# Side-chain changes in a minibinder against immunity protein Imm1

The target is immunity protein Imm1 from *Actinoplanes*.

Target sequence: MRGDSHYSRDHQLGAAMGAWAASRDSPIQTELDGPLDGDELQHIWMLTISGDHLEAVVTLFRGARAEVTVVWFSAKEDGVYTGRGTGLTPGRLTEMLEGIAVMERGGAAPAWLRPVAES

Starting binder: MTKKELVKEIAEEAAKRILDFAEKYGGDEDKKDDFIDLQEVMYAALNFAGKHGSKRALEVLLKFLRQ

Co-folded model of the target and the binder:
Amino acid sequence: MRGDSHYSRDHQLGAAMGAWAASRDSPIQTELDGPLDGDELQHIWMLTISGDHLEAVVTLFRGARAEVTVVWFSAKEDGVYTGRGTGLTPGRLTEMLEGIAVMERGGAAPAWLRPVAES
Amino acid sequence: MTKKELVKEIAEEAAKRILDFAEKYGGDEDKKDDFIDLQEVMYAALNFAGKHGSKRALEVLLKFLRQ
């Protein structure tokens, strides 16, 4: 079927996410779901990340796209952050996932991850 | 609150805010990004409800939606 390069890229992204997830050390725990069924589905993988200071969901969509949501716990900065990736490569995806791990370890939120608007 | 009750409250609050926003500002190009942001929060709540989103994470989401 046409789209073999899209399936290959999306498969590479799923594999990269799985490799990142498998290499996590305590306290980070992960659960990877995918590939998800259905030609109608717009997403193909979903990664849940849980740590002591955050919980996150990363959804990979067909066409090398991702959406990320992080709930960050702290006495100072509990909040909801979102971000997106488009035109992803495996390296860029891994970089984004490492940014979440940095947040868990007490580092700053990466620039691509923004707090959901305050009203 | 139980986790199930939190999921229900999150969905109801997000839907209420989306409907209120659409009624008050529908068609306003200056508010289109704010509407998309609200939809993103509702999508986040559904993702956490469908996965291992903890009670703590859902409490943070609900508090945020009520602001």

All structures here are modeled, and the effects on binding are estimates that no experiment has tested.

## Helix 2, helix 3 and the loop between them

Is the K51R/R56A variant predicted to be a poorer binder than the starting design? Yes, a poorer one. In the starting binder, Lys51 on helix 2 forms salt bridges with target Glu31 and Asp33 and lies against Met46, while the binder's Arg56 on helix 3 rests on target Phe73. Arginine keeps the charge at 51 but alters its shape, and alanine removes most of the side chain at 56. The variant cannot be placed reliably on the target, and either change could be responsible.

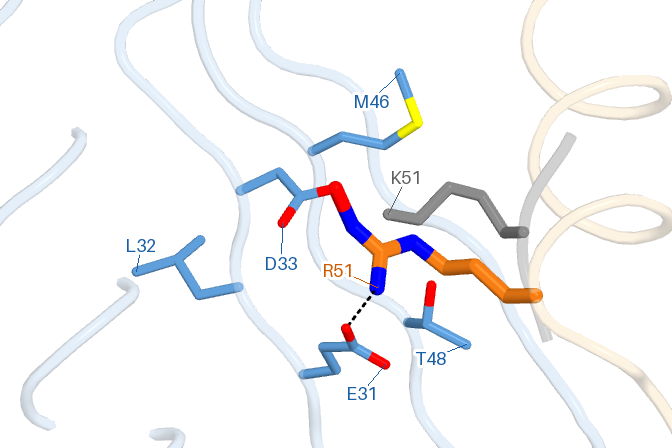
K51R near target Glu31, Asp33 and Met46, with the old side chain gray, the new one orange and target residues blue. Throughout, dashed lines are the polar contacts of just the one model drawn; some don't hold up in repeat predictions, and the text doesn't count them.

Weaker or stronger in the model: the binder with V41W/A57F? Weaker. Binder Val41 touches target Val116, and binder Ala57 sits against target Glu55, Val71 and Phe73. Large aromatic rings may not fit where these small side chains do, though the modeled complex is too uncertain to show a clash.

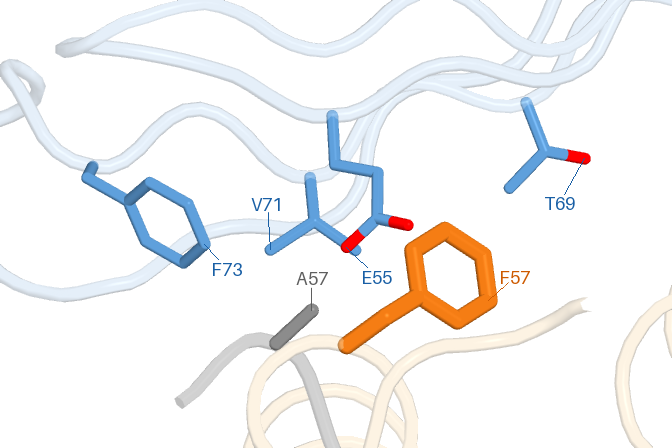
A57F beside target Glu55, Val71 and Phe73.

Would F48R/H52K likely compromise the binder's hold? Yes, the hold is expected to loosen. Binder Phe48 covers target strand residues Glu55, Ala56, Val57 and Val71, while His52 in the binder's loop hydrogen-bonds to target Glu31 and touches Thr48. No dependable binding position emerges afterward. Positive charges might seem suited to the nearby glutamates, but perhaps cannot make up for the lost nonpolar cover.

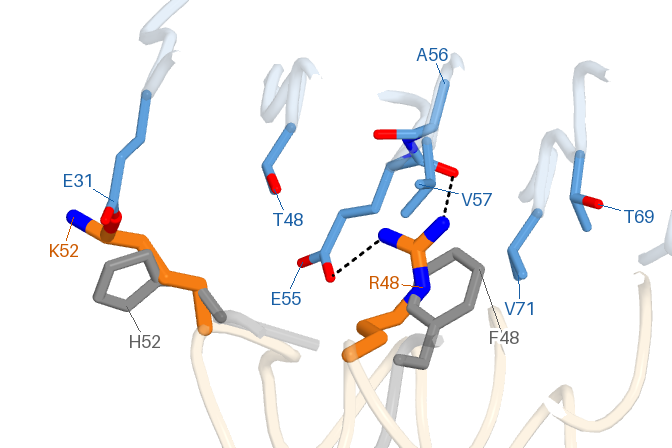
F48R/H52K with target Glu31, Thr48, Glu55, Val57 and Val71.

Would R56F/F64L be expected to bind any differently from the starting design? Yes, much more weakly. On helix 3, Arg56 leans on target Phe73, and binder Phe64 on target Val80 and Val116. Both replacements are hydrophobic, like those partners, yet the variant's placement is uncertain. The original contacts do not explain so large a loss.

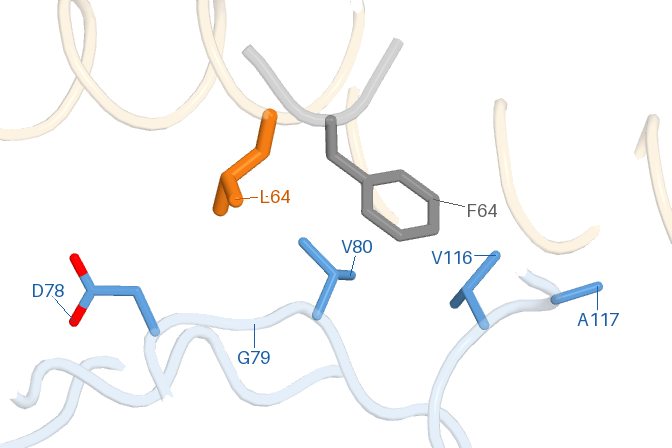
F64L, laid onto the earlier design's pose, near target Val80 and Val116.

Does G53H/R56L help or hurt predicted binding? It hurts, so the starting design remains the best design so far. Binder Gly53 only grazes target Glu55, but glycine allows backbone turns that other residues resist. Leucine also removes the positive charge next to target Phe73. Either could matter, and there is no trustworthy complex to inspect.

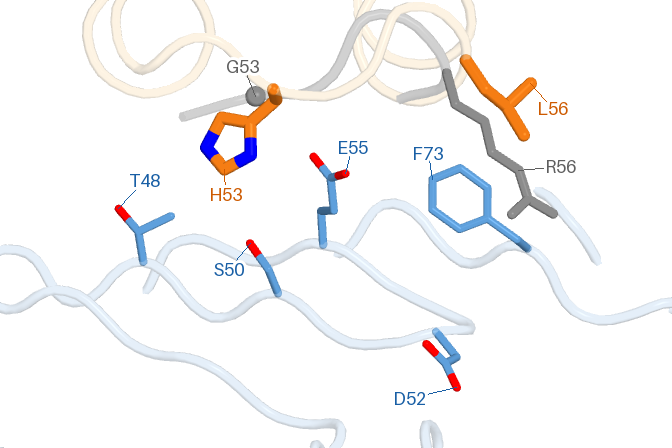
G53H/R56L with target Asp52, Glu55 and Phe73.

## Along the target's strands

Is the N47M variant a poorer binder in the model? No, an equivalent one, and the change is not kept. Binder Asn47 lies at the edge of contact with target Met46, Val57 and Thr59. Methionine settles against Met46, but this added nonpolar contact brings no evident benefit.

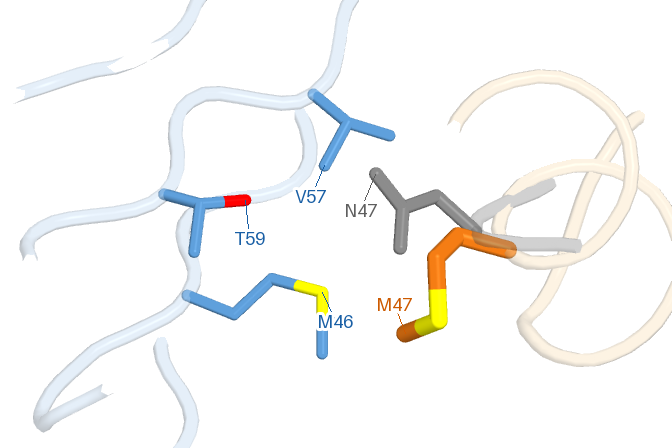
N47M facing target Met46, Val57 and Thr59.

Weaker or stronger: the binder with A44S/H52S? Stronger, by prediction, and both changes carry forward. Where binder Ala44 simply touches target Thr69, Ser44 hydrogen-bonds to it through both side chain and backbone. Ser52 gives up histidine's contacts with target Glu31 and Thr48 for a hydrogen bond to target Glu55, which the backbone of binder Gly53 now also engages. Small hydroxyl side chains appear to suit these polar partners, although neither change is tested alone.

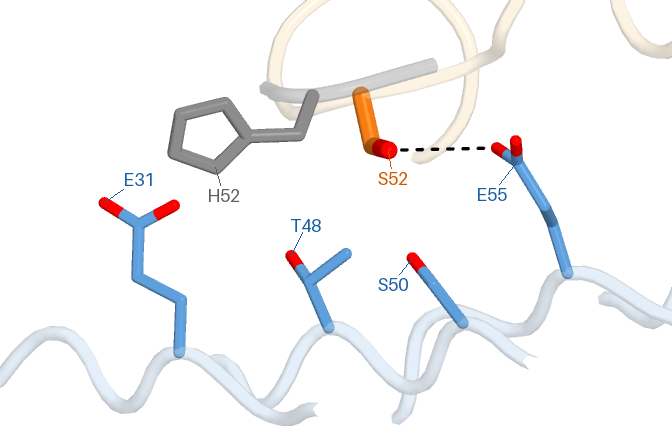
H52S among target Glu31, Thr48, Ser50 and Glu55.

Would V60N/F64N likely compromise the hold? Unlikely; the predicted hold stays about the same, and the changes are left behind. Binder Val60 contacts target Val71, Phe73 and Asp78, whereas Asn60 keeps only Val71. Asn64 stays on target Val80 and trades Ala117 for Val116. Elsewhere, binder Asp37 gains contacts with target Arg84, and binder Glu40 with target Phe61, which may offset the loss of hydrophobic surface.

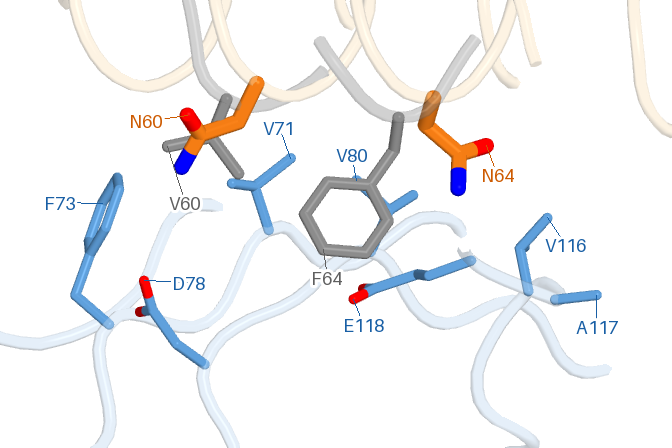
V60N/F64N with target Val71, Phe73, Val80 and Val116.

Would S44Q leave the binder binding any differently from the best design so far? No, essentially no differently in the model, so serine stays. The longer glutamine exchanges the hydrogen bonds to target Thr69 for one to the backbone of target Val68, and reaches Thr82. Other contacts lapse, including a salt bridge from binder Asp37 to target Arg84. Position 44 seems to accept more than one polar arrangement.

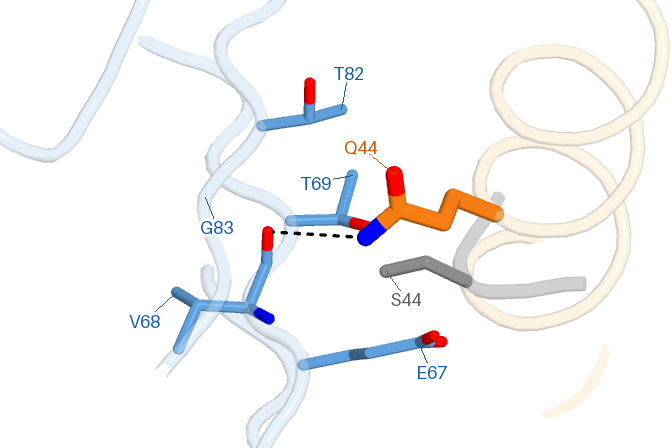
S44Q near target Val68, Thr69 and Thr82.

## Around target Val71 and Val80

Does F48Y/L61V help or hurt? It hurts predicted binding badly. Binder Phe48 lies across target Glu55, Ala56, Val57, Thr69 and Val71, and binder Leu61 meets target Val80. Tyrosine adds a hydroxyl that needs a partner, while valine is shorter than leucine and less favorable in a helix. With no reliable bound arrangement, both remain possible causes.

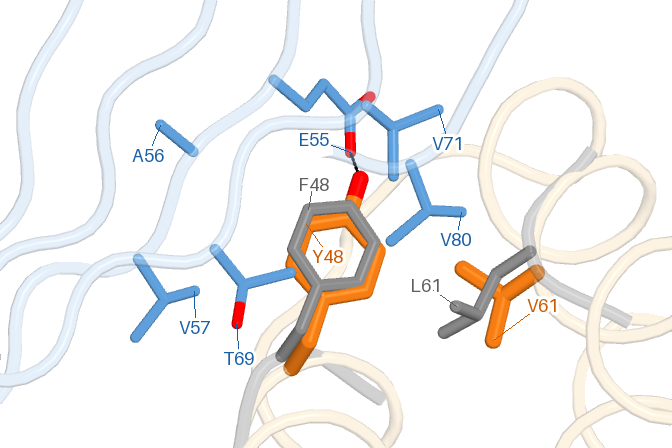
F48Y/L61V with target Glu55, Val57, Val71 and Val80.

Is the F48Y/A57V variant predicted to be a poorer binder than the best design so far? Yes, far poorer. The same tyrosine now comes with a branched side chain in place of binder Ala57, which sits against target Glu55 and Val71. Phe48 touches both of those too, so crowding is plausible, but the model leaves the new contacts unresolved.

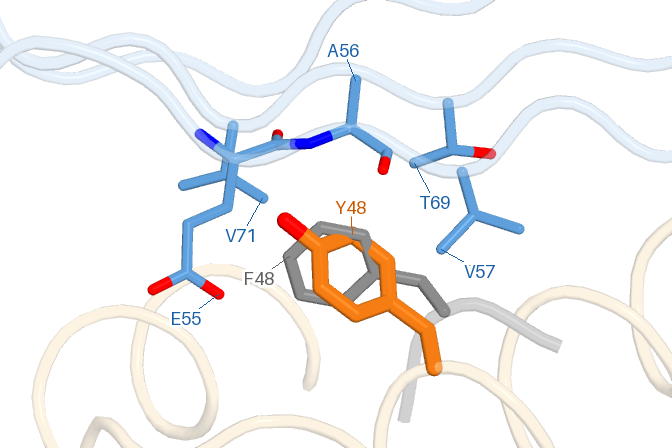
F48Y over target Glu55, Ala56, Val57, Thr69 and Val71.

Weaker or stronger: the binder with S54Y/L61D? Much weaker, according to the model. Binder Ser54 hydrogen-bonds to target Glu55, and tyrosine is far bulkier. Aspartate puts a charge where binder Leu61 meets the nonpolar target Val80, and shielding a charge from water is usually costly. Either could explain why the variant finds no convincing fit.

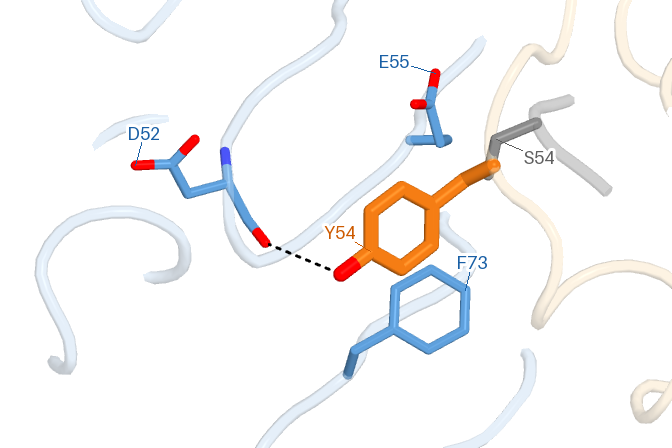
S54Y near target Asp52, Glu55 and Phe73.

Would A57Q likely compromise the hold? Yes, the predicted loss is severe. Alanine's methyl group fits against target Glu55 and Val71, whereas the glutamine variant has no well-defined place on the target. This single change suggests that position 57 has little spare room, consistent with the paired trials that put phenylalanine or valine there.

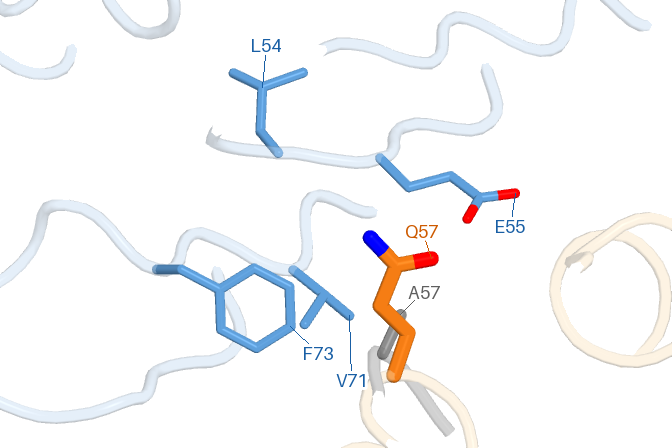
A57Q beside target Leu54, Glu55, Val71 and Phe73.

## Near the target's aromatic and acidic side chains

Would Y43R be expected to bind any differently from the best design so far? Yes, much more strongly, and it joins A44S/H52S. Binder Tyr43 hydrogen-bonds to target His43 and rests on target Phe61. Arginine keeps the Phe61 contact and forms a salt bridge with target Glu67, despite the like charge of target Arg65 nearby. Binder Val41 also gains contact with target Thr82, and binder Ser44 and Ala45 add hydrogen bonds to target Thr69. Arginine probably suits this spot because its long chain can lie on a ring while its tip pairs with an acid.

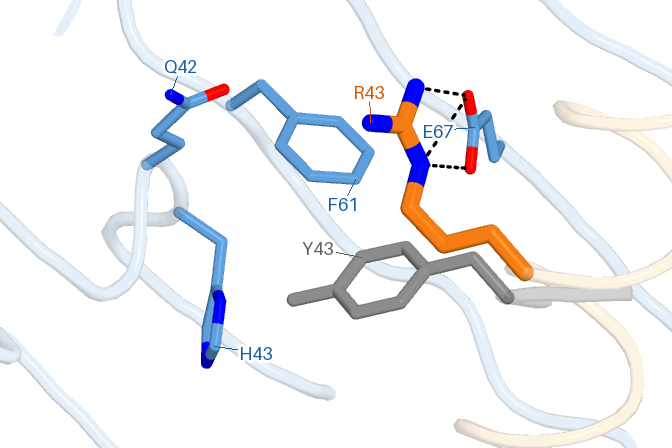
Y43R with target His43, Phe61 and Glu67.

Does R56M help or hurt? It hurts greatly in the model. Methionine still touches target Phe73, as arginine does, so that contact alone seems insufficient. On helix 2, Val41 loses target Thr82, and binder Ala45 loses its backbone hydrogen bond to target Thr69. The positive charge may matter on this acidic surface: every replacement tried at 56 removes it and fares worse, although only this one is tested alone.

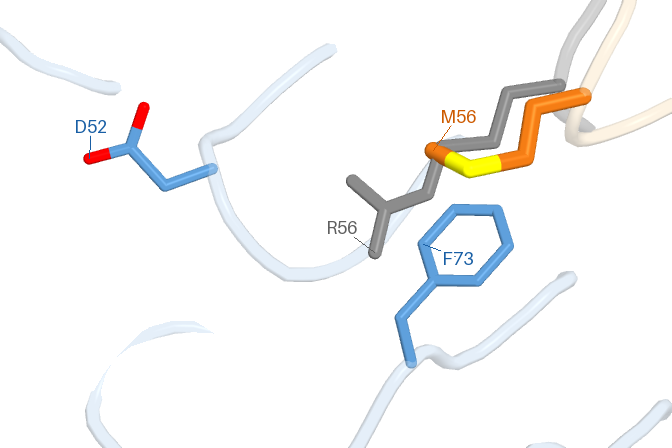
R56M beside target Asp52 and Phe73.

Is the G53K/F64I variant predicted to be a poorer binder? No, a better one, and both changes are kept. Where glycine scarcely reaches target Glu55, Lys53 hydrogen-bonds to it through the backbone and forms a salt bridge with target Glu31. Ile64 retains target Val80 and adds Val116. Elsewhere, binder Arg56 pairs with target Asp78, binder Asp37 pairs with target Arg114, and binder Arg17 touches target Ser119. The gain could come from charge pairing, nonpolar fit or both.

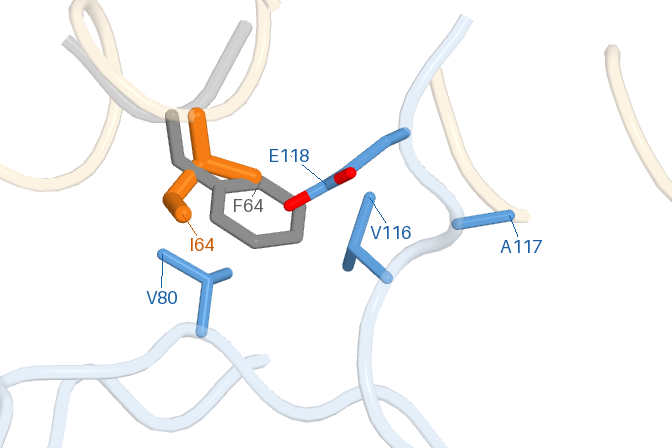
F64I near target Val80, Val116 and Ala117.

## The strand face and the target's C-terminal tail

Weaker or stronger: the binder with F48I? Neither, by prediction, so phenylalanine stays. Isoleucine touches the same target residues: Glu55, Ala56, Val57, Thr69 and Val71. Other contacts shift, with binder Asp37 losing target Arg114 and gaining contacts with target Arg84. Position 48 apparently needs hydrophobic bulk more than an aromatic ring.

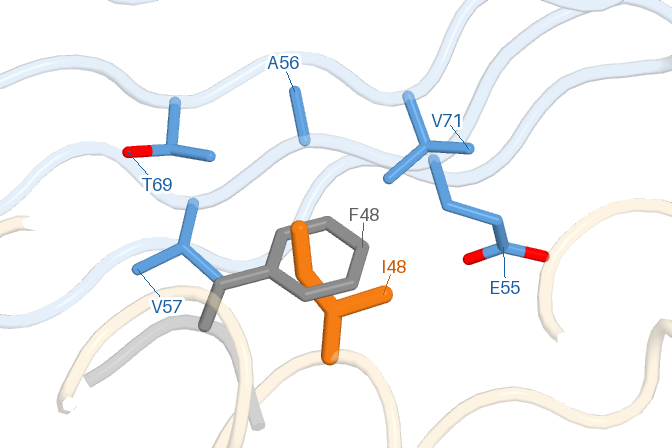
F48I over target Glu55, Ala56, Val57, Thr69 and Val71.

Would L61V/Q67N likely compromise the hold? Yes, a looser hold is predicted. Both side chains shorten. Val61 still touches target Val80, and the binder's terminal Asn67 keeps its contact with target Glu118 and its backbone pairing with Ser119, but loses another hydrogen bond to that serine. Despite some gains elsewhere, helix 2 loses contacts with target Arg114, Thr82 and the Thr69 backbone, suggesting a less favorable seating that neither change can be singled out for.

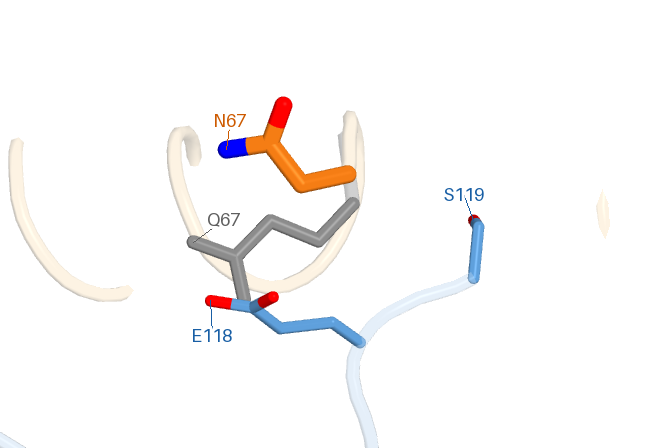
Q67N beside target Glu118 and Ser119.

Would R43I/F48Y be expected to bind any differently from the best design so far? Yes, more weakly. Ile43 loses arginine's contact with target Phe61 and its salt bridge to Glu67, which it now merely brushes. Tyr48 keeps phenylalanine's contacts and adds a hydrogen bond to target Glu55. The lost salt bridge is a likely cause, but tyrosine may contribute, since every variant with Tyr48 fares worse.

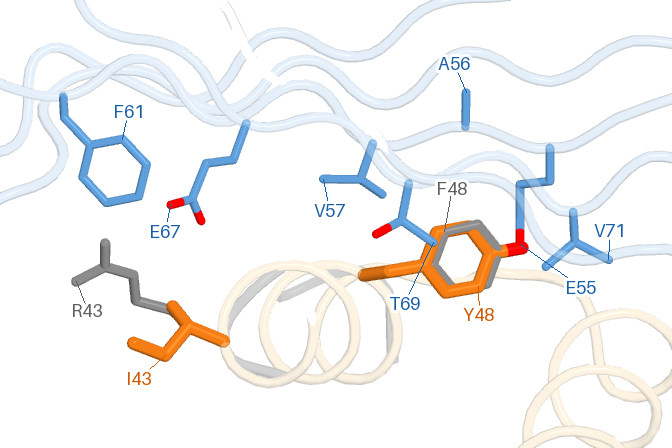
R43I/F48Y with target Glu55, Val57, Phe61, Glu67 and Val71.

## What Imm1 wants from a binder

The best design overall carries Y43R/A44S/H52S/G53K/F64I and is predicted to bind far better than the start, with a confidently modeled interface.

Its sequence: MTKKELVKEIAEEAAKRILDFAEKYGGDEDKKDDFIDLQEVMRSALNFAGKSKSKRALEVLLKILRQ

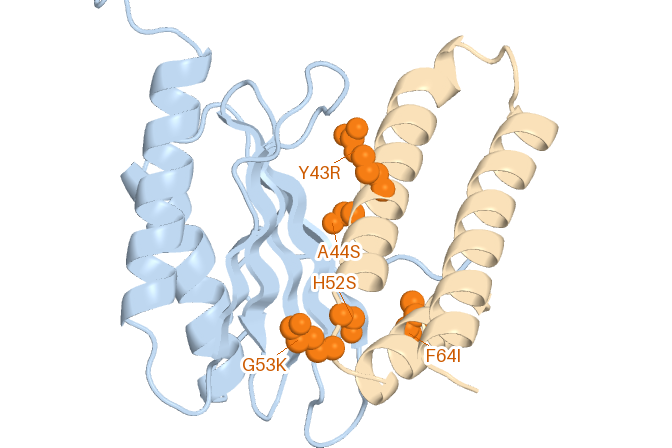
The whole complex, with the target pale blue, the binder pale orange and side chains that differ from the start as orange spheres.

The predictions favor a nonpolar center: phenylalanine or isoleucine at binder position 48 over target Val57 and Val71, a small alanine at 57, and leucine at 61 against target Val80. Positions 60 and 64 appear more tolerant, with valine and isoleucine in the best design.

Around that center, they favor positive side chains facing the target's acids. The clearest cases are binder Arg43, by target Phe61 and Glu67, and binder Arg56, by target Phe73 and Asp78. Lysines at 51 and 53 meet target Asp33 and Glu31, and serines at 44 and 52 hydrogen-bond to target Thr69 and Glu55, though their benefit is inferred from paired changes.

The predictions argue against enlarging position 57 or removing the charge at 43 or 56. Less certainly, because these changes never appear alone, they also disfavor tyrosine at 48 and a shorter or acidic side chain at 61.